# Shaping a minibinder interface with an EFTu/EF1A domain protein

The target was a translation elongation factor EFTu/EF1A C-terminal domain-containing protein from *Streptomyces*.

Target sequence: MNVGLLLHGAEAGEAERGQVLAAPGSIAAHAVFAADIALLSEDEGAAEVRTGGSLAFYVRAAAVRGVVTLPHGMDVLRPLHTATVTVALERPVALEESQAFAFRHQGRAAGSGTVTRLLRQFPGVSR

Starting binder sequence: SLAGYPAVRTGRIIRVEVPRSVKTDEDFYRVIRRVLRALRREGLEAENVSYDPEDLRVWIRLQ

Modelled complex:
Amino acid sequence: MNVGLLLHGAEAGEAERGQVLAAPGSIAAHAVFAADIALLSEDEGAAEVRTGGSLAFYVRAAAVRGVVTLPHGMDVLRPLHTATVTVALERPVALEESQAFAFRHQGRAAGSGTVTRLLRQFPGVSR
Amino acid sequence: SLAGYPAVRTGRIIRVEVPRSVKTDEDFYRVIRRVLRALRREGLEAENVSYDPEDLRVWIRLQ
């Protein structure tokens, strides 16, 4: 299989082409990443988020639970505010830097975010 | 509290805090191996381990 469907990766067009095509490693599965997130308003259903909070993330076609860690020194993230956080998903999903995603909290839409950095992986455990 | 490092577990995910003296990939690997050994002594196996030198943390997802 090659080229172009989903491309995914490529999908996105032309690119496809060539990509490079899909260079090895251009989209890989990741479970932990840094992201900028923004909460919706309280009226829209968002609630405060604290480190250790469990959220339902929607990344590409995957729905997966994960936990959030706020920056050092930040105790809480309030509705309508933003922060750079670390997300640790219960299982790896395909994603890349700049990947957009949404999340729900307590059964309601709570916010959205964009991946800013993929974390390094310890090679002795994968799979 | 895990292999001597502060750690918090939420579900299958463990976050371990490491001191600033841990800087290189090899430093992190050494810490990770200690932590994984401690987990195995308690019957727990990791499925994935990631780390972030910028925040001095190790993230472990349990099987």
């Amino acid at each position: 299989m090659n080229v172009g469907l989903l491309l995914h990766g490529a999908e996105a067009g032309e690119a496809e082409r060539g990509q490079v095509l899909a260079a090895p490693g251009s989209i890989a599965a990741h479970a932990v990443f840094a992201a900028d997130i923004a909460l919706l308003s309280e009226d829209e259903g968002a609630a405060e988020v604290r480190t250790g909070g469990s959220l339902a993330f929607y990344v590409r076609a995957a729905a997966v639970r994960g936990v959030v860690t706020l920056p050092h020194g930040m105790d809480v993230l309030r509705p309508l505010h933003t922060a750079t956080v670390t997300v640790a998903l219960e299982r790896p999903v395909a994603l890349e830097e700049s990947q957009a995603f949404a999340f729900r909290h307590q059964g309601r839409a709570a916010g959205s975010g964009t991946v800013t950095r993929l974390l390094r992986q310890f090679p002795g455990v994968s799979r | 509290s895990l292999a001597g490092y502060p750690a918090v577990r939420t579900g299958r995910i463990i976050r371990v805090e490491v001191p600033r003296s841990v800087k290189t990939d090899e430093d992190f690997y050494r810490v990770i191996r200690r932590v994984l050994r401690a987990l195995r002594r308690e019957g727990l196996e990791a499925e994935n381990v990631s780390y972030d030198p910028e925040d001095l943390r190790v993230w472990i997802r349990l099987q």

All structures and binding outcomes described here were predicted by computation, and none was measured in an assay.

## Strand 4 and the preceding loop

Step 1 made the binder mutation Trp59→Lys, and the predicted binding outcome, relative to the starting design, was a large loss. On strand 4, the tryptophan had rested against target Val32, Thr69, Thr86 and Ala88. With lysine, the binder could not be placed reliably, suggesting that a slender, charged chain was a poor substitute for the broad ring on this uncharged patch. The starting design remained the parent, the best design so far and the basis for the next step.

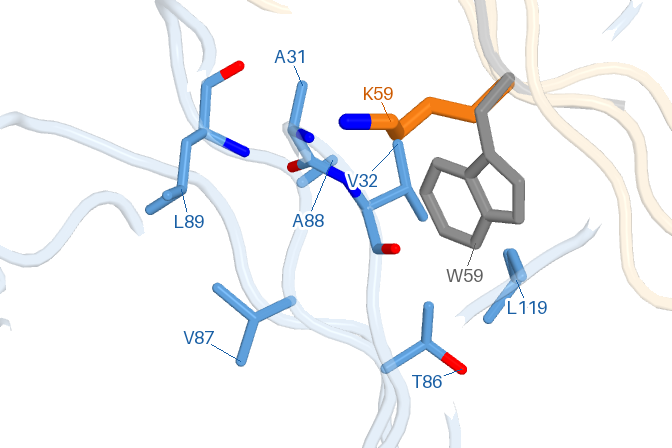
Trp59→Lys overlaid on the parent's pose, with the old side chain gray, the new one orange and target residues, including Val32, Thr86 and Ala88, blue. Throughout, dashed lines are the polar contacts of just the one model drawn; the text counts only contacts that most of the models share.

In step 2, Asp55→Tyr made for a better predicted binder. The loop aspartate had only grazed target Thr86 and Arg117. Tyrosine kept those light contacts and also brushed target His72 and Thr84, while binder Arg57 gained a hydrogen bond to target Thr86. The larger ring may have helped by covering more surface or by positioning its neighbor. Tyr55 was carried forward.

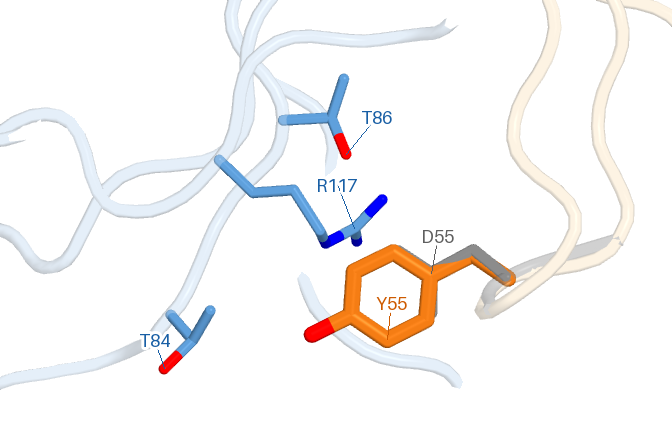
Asp55→Tyr near target Thr84, Thr86 and Arg117, with the earlier binder overlaid on the new pose.

## Helix 1 and the loop before strand 2

For the Asp25→Asn variant of step 3, the interface was predicted to bind worse than the parent's. The aspartate, on helix 1, had formed a salt bridge with target Arg120, whereas asparagine found no lasting contact. Because the two side chains are similar in size, the missing charge was the likely cause. Asp25 stayed.

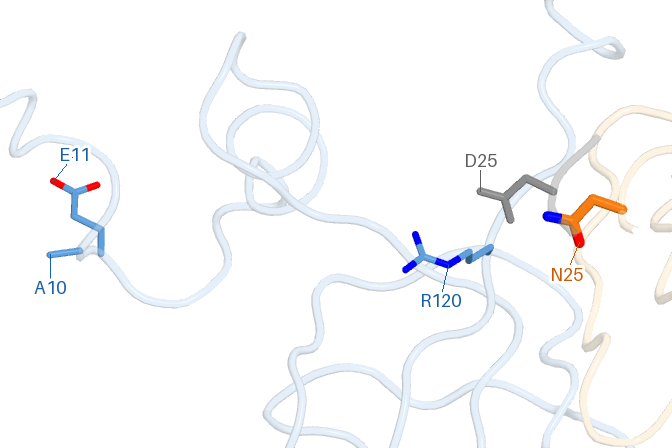
Asp25→Asn beside target Ala10, Glu11 and Arg120.

Under Asp25→Tyr, in step 4, predicted binding was impaired. Tyrosine lay against target Leu7 and Glu11 and made a backbone hydrogen bond with target His8, but the salt bridge to Arg120 was again absent. As with asparagine, binder Ser50 and Glu54 lost their packing against target Leu119 and Arg117, respectively. The new contacts apparently could not replace the charge pair, and the parent was kept.

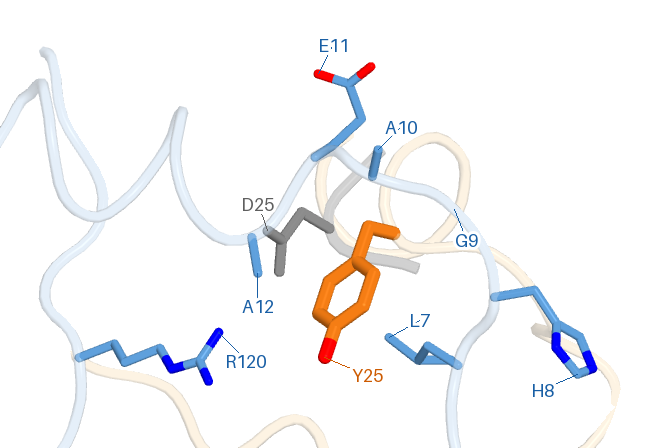
Asp25→Tyr with target Leu7, His8, Glu11 and Arg120.

The computed outcome of step 5, Arg12→Lys, was a wash against the parent. This loop arginine had made only glancing contact with target Glu90, and lysine made none that persisted. An exchange that conserved charge at the rim probably had little to disturb. It was not adopted.

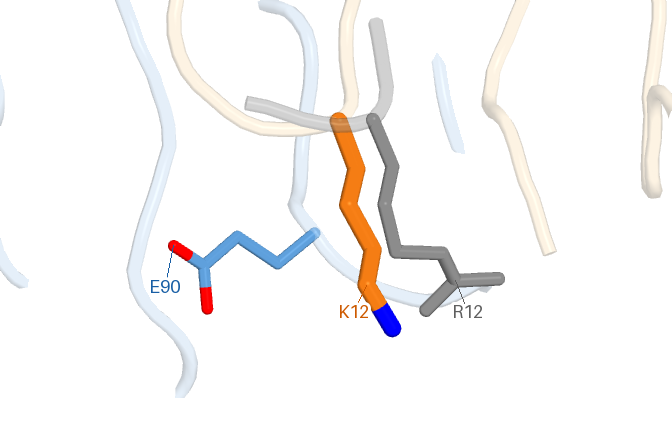
Arg12→Lys near target Glu90.

## Strand 3 and its adjoining loop

In step 6, Tyr51→Asp gave a far worse predicted binder and was rejected. The tyrosine, on strand 3, had hydrogen-bonded backbone to backbone with target Arg120 while lying along Arg120 and Gln121. Aspartate kept the backbone bond, touched target Phe122 and formed its own salt bridge to Arg120. However, binder Asp25 lost its bridge to that arginine, and binder Tyr29 and Ile32 parted from target Pro123 and Phe122. The new acid may have competed with Asp25 and loosened helix 1 from the target.

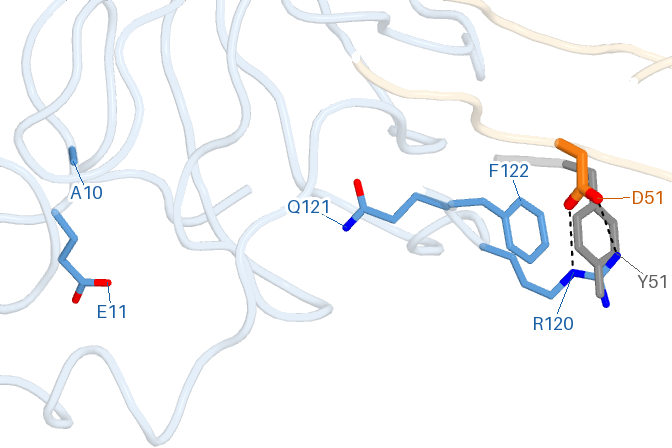
Tyr51→Asp beside target Arg120, Gln121 and Phe122.

With Pro53→Arg in step 7, the modelled interface bound about as well as before. The loop proline had leaned on target Arg120, and arginine did so too, despite bringing like charges together. A flexible side chain may have preserved enough packing to offset the repulsion. The parent retained Pro53.

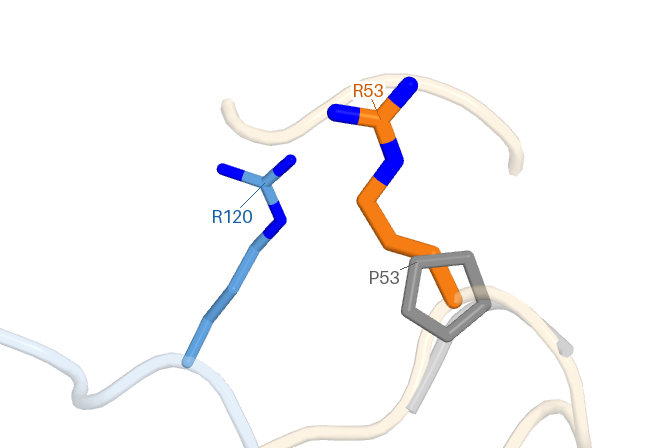
Pro53→Arg next to target Arg120.

Predicted binding under Tyr51→Leu, in step 8, was severely impaired. Leucine preserved both the backbone bond to target Arg120 and the packing against Arg120 and Gln121, so its own contacts did not explain the loss. Elsewhere, binder Ser50 and Trp59 lost touch with target Leu119, and binder Pro53 with target Arg120. Together with step 6, this suggested that the tyrosine ring supported the local geometry in a way that neither an acid nor a branched aliphatic group could. Tyr51 stayed.

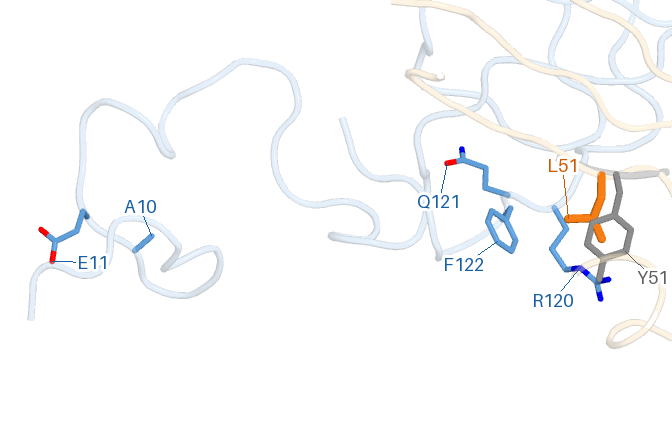
Tyr51→Leu beside target Arg120, Gln121 and Phe122.

For step 9, Glu54→Arg, the predicted result relative to the parent was a loss. The loop glutamate had lain against target Arg117 and formed a salt bridge with it. Arginine remained in contact but replaced attraction with repulsion, and binder Arg57 lost its hydrogen bond to target Thr86. Unlike step 7, this mutation removed a favorable charge pair, which may explain the difference. It was discarded.

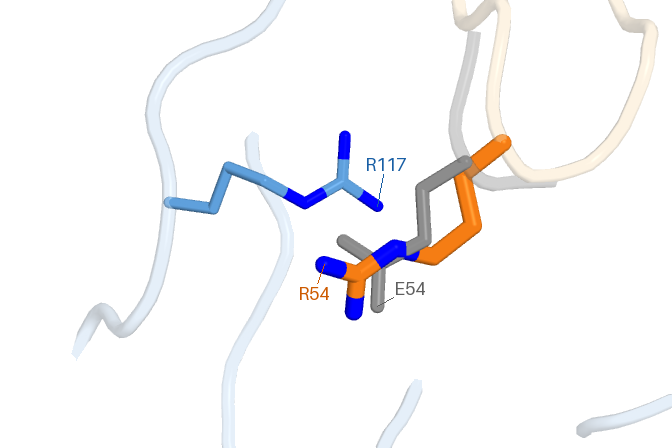
Glu54→Arg next to target Arg117.

## The helix face and the binder's sheet

In step 10, Leu36→Val left the binder essentially unchanged in predicted strength. Leucine had reached from helix 1 to target Phe122, while the shorter valine made no consistent contact. Binder Tyr29, Ile32 and Val49 still met that ring, probably making the leucine contact dispensable. The parent stood.

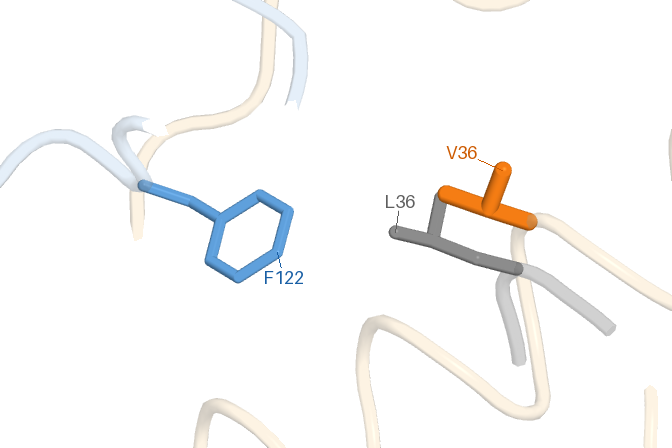
Leu36→Val near target Phe122.

The Trp59→Gln variant of step 11 was predicted to bind far worse. In the parent, tryptophan covered target Val32, Thr86, Ala88 and Leu119; with glutamine, no dependable bound arrangement emerged. Since a neutral replacement also fared badly, loss of the large aromatic surface seemed a better explanation for step 1 than lysine's charge alone. Trp59 was kept.

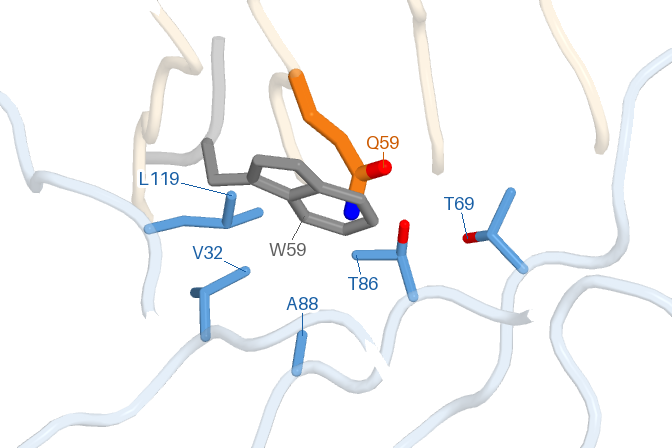
Trp59→Gln with target Val32, Thr69, Thr86, Ala88 and Leu119.

Under Glu47→Leu, in step 12, computed binding improved. The strand 3 glutamate had lacked a stable partner, whereas leucine skimmed target Val125, Ser126 and Arg127, and binder Ile13 gained contact with target Val67. Such light contacts explained the gain only in part; removing an unpaired charge from the edge of the interface may also have helped. Leu47 joined Tyr55 in the parent.

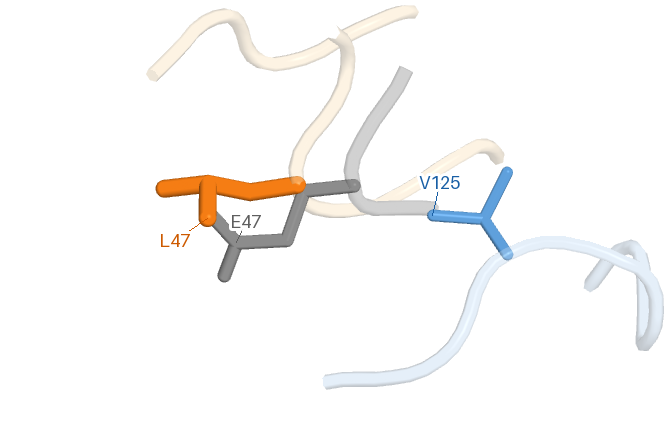
Glu47→Leu near target Val125.

Step 13, Arg57→Ser, brought a large predicted loss against this new parent. The strand 4 arginine had only lightly touched target Thr69, Leu70 and Thr86. Serine held none of these contacts, and binder Arg15 lost its hydrogen bond to target Thr69. The penalty exceeded what the direct contacts suggested, so the long side chain may have helped organize its neighbors. Arg57 remained.

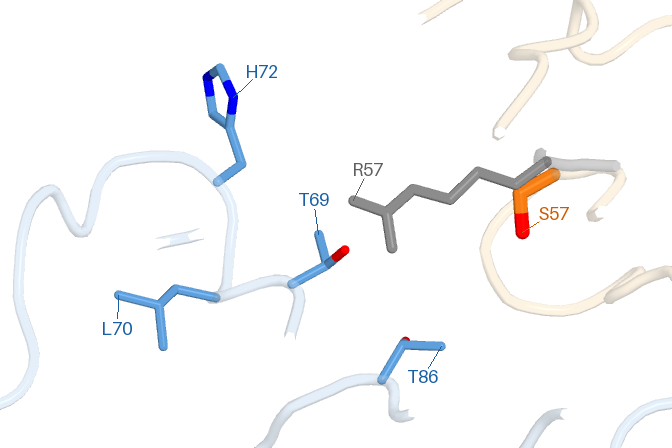
Arg57→Ser with target Thr69, Leu70, His72 and Thr86.

In step 14, Arg61→Ile made for a far better predicted binder. Arginine, on strand 4, had hydrogen-bonded to the backbone of target Glu90 and lain across Glu90, Arg91 and Pro92. Isoleucine touched only Glu90, but binder Leu47 now settled against target Arg91 and Pro92, and binder Ala46 met target Val125. The compact side chain, well suited to a strand, plausibly made room for Leu47 while removing a positive charge near target Arg91. Ile61 was carried forward.

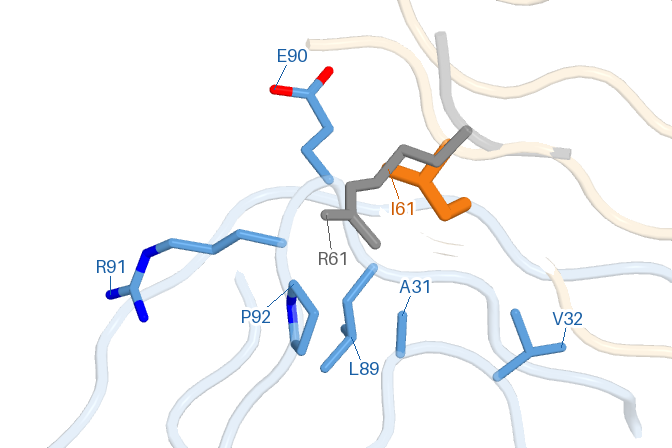
Arg61→Ile beside target Glu90, Arg91 and Pro92.

When step 15 applied Trp59→Gln to the updated parent, the modelled interface bound far worse. Tryptophan had spanned target Val32, Thr86 and Ala88, but glutamine reached only Thr86. The binder shifted, separating its Ile13 from target Ala88 and breaking the hydrogen bond between its Arg15 and target Thr69. The gains elsewhere had apparently not relieved the need for the ring, and Trp59 stayed.

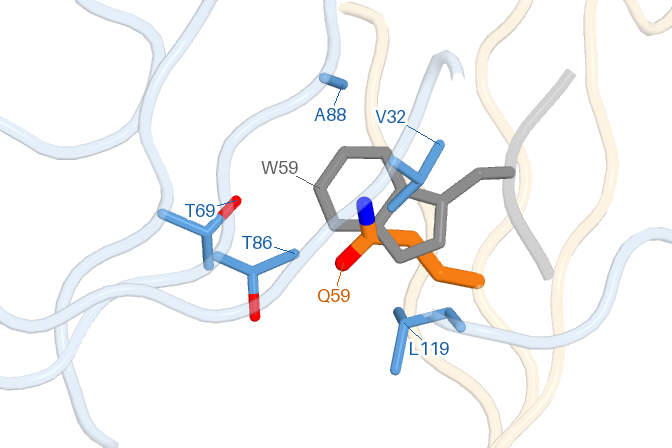
Trp59→Gln among target Val32, Thr69, Thr86, Ala88 and Leu119.

## Strand 3 and helix 1 along the target's tail

Predicted binding was preserved under Leu47→Met in step 16. Leucine had contacted target Arg91 and Pro92, whereas methionine kept only Arg91, and binder Ala46 drew away from target Val125. Either nonpolar side chain seemed adequate here, and the parent kept leucine.

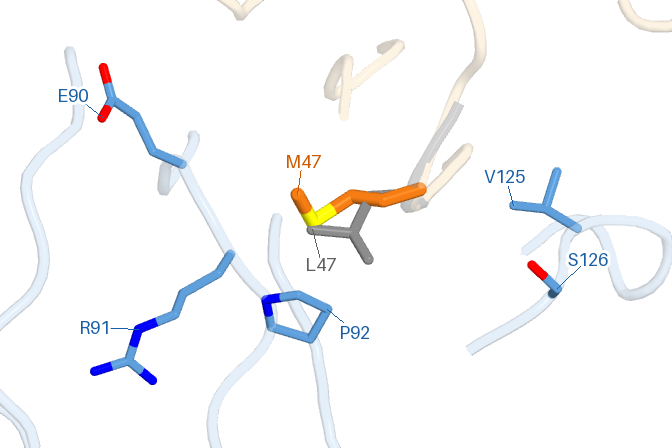
Leu47→Met near target Arg91, Pro92 and Val125.

For Ser50→Glu, in step 17, the computed outcome was neither a clear gain nor a clear loss. The strand 3 serine had sat against target Val32 and Leu119. Glutamate contacted target His30, Val32 and Gln121, hydrogen-bonding to His30 and to the backbone of Ala31 and Val32. Meanwhile, binder Asn48 lost its contact with target Ala31 and its hydrogen bond to Gln121. Those losses, with the cost of stripping water from a carboxylate, may have cancelled the new bonds. Ser50 was retained.

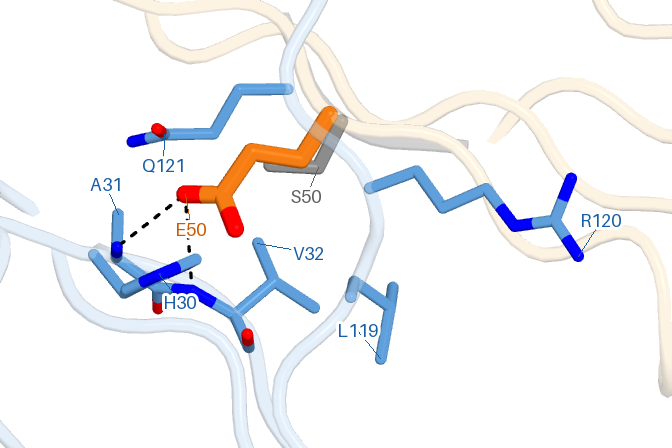
Ser50→Glu with target His30, Ala31, Val32, Leu119 and Gln121.

In step 18, Ile32→Lys yielded a binder of about the same predicted strength. Both side chains reached from helix 1 to target Phe122, lysine presumably through its hydrocarbon stem. Binder Tyr51 gained contact with that ring as binder Leu36 lost it, and binder Tyr29 left target Pro123. This cluster seemed to tolerate some rearrangement, but the mutation was not adopted.

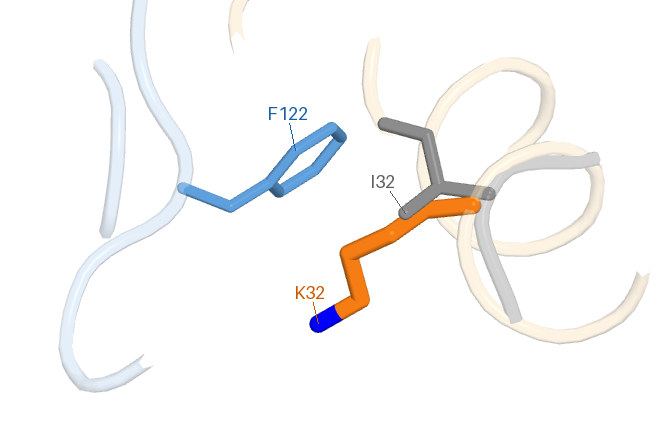
Ile32→Lys beside target Phe122, with the earlier binder overlaid on the new pose.

## The interface as a whole

The best design was the variant from step 14, carrying Glu47→Leu + Asp55→Tyr + Arg61→Ile. It was predicted to bind far better than the start, and its interface was modelled with confidence.

Final binder sequence: SLAGYPAVRTGRIIRVEVPRSVKTDEDFYRVIRRVLRALRREGLEALNVSYDPEYLRVWIILQ

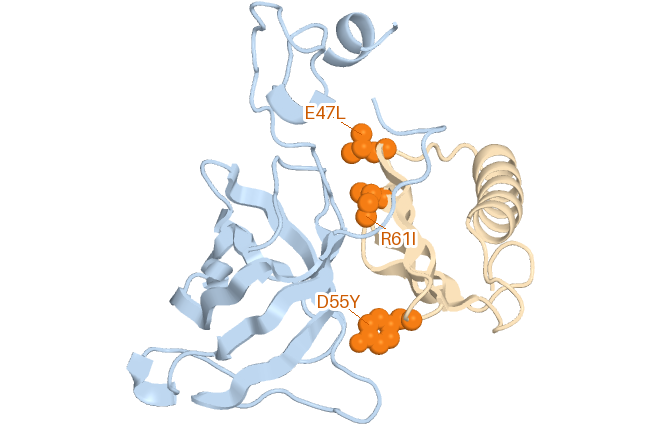
The final complex, with the target pale blue, the binder pale orange and the side chains that differ from the start shown as orange spheres.

The predictions favored a binder whose strand 3 paired, through the backbones of Val49 and Tyr51, with target Phe122 and Arg120. The side chains most costly to replace were binder Trp59, over target Val32, Thr86 and Ala88; binder Tyr51, along target Arg120 and Gln121; and binder Arg57, despite its sparse contacts. Acids were preferred at binder positions 25 and 54, opposite target Arg120 and Arg117.

Around this core, the predictions favored tyrosine at binder position 55, isoleucine at 61 and leucine or methionine at 47, the latter positions facing the target's Glu90–Pro92 loop. Binder positions 12, 32, 36, 50 and 53 tolerated the replacements tried. The changes to avoid were removing the aromatic rings at 51 and 59, shortening Arg57 to serine, and neutralizing or reversing the paired acids, even when a replacement offered new contacts of its own.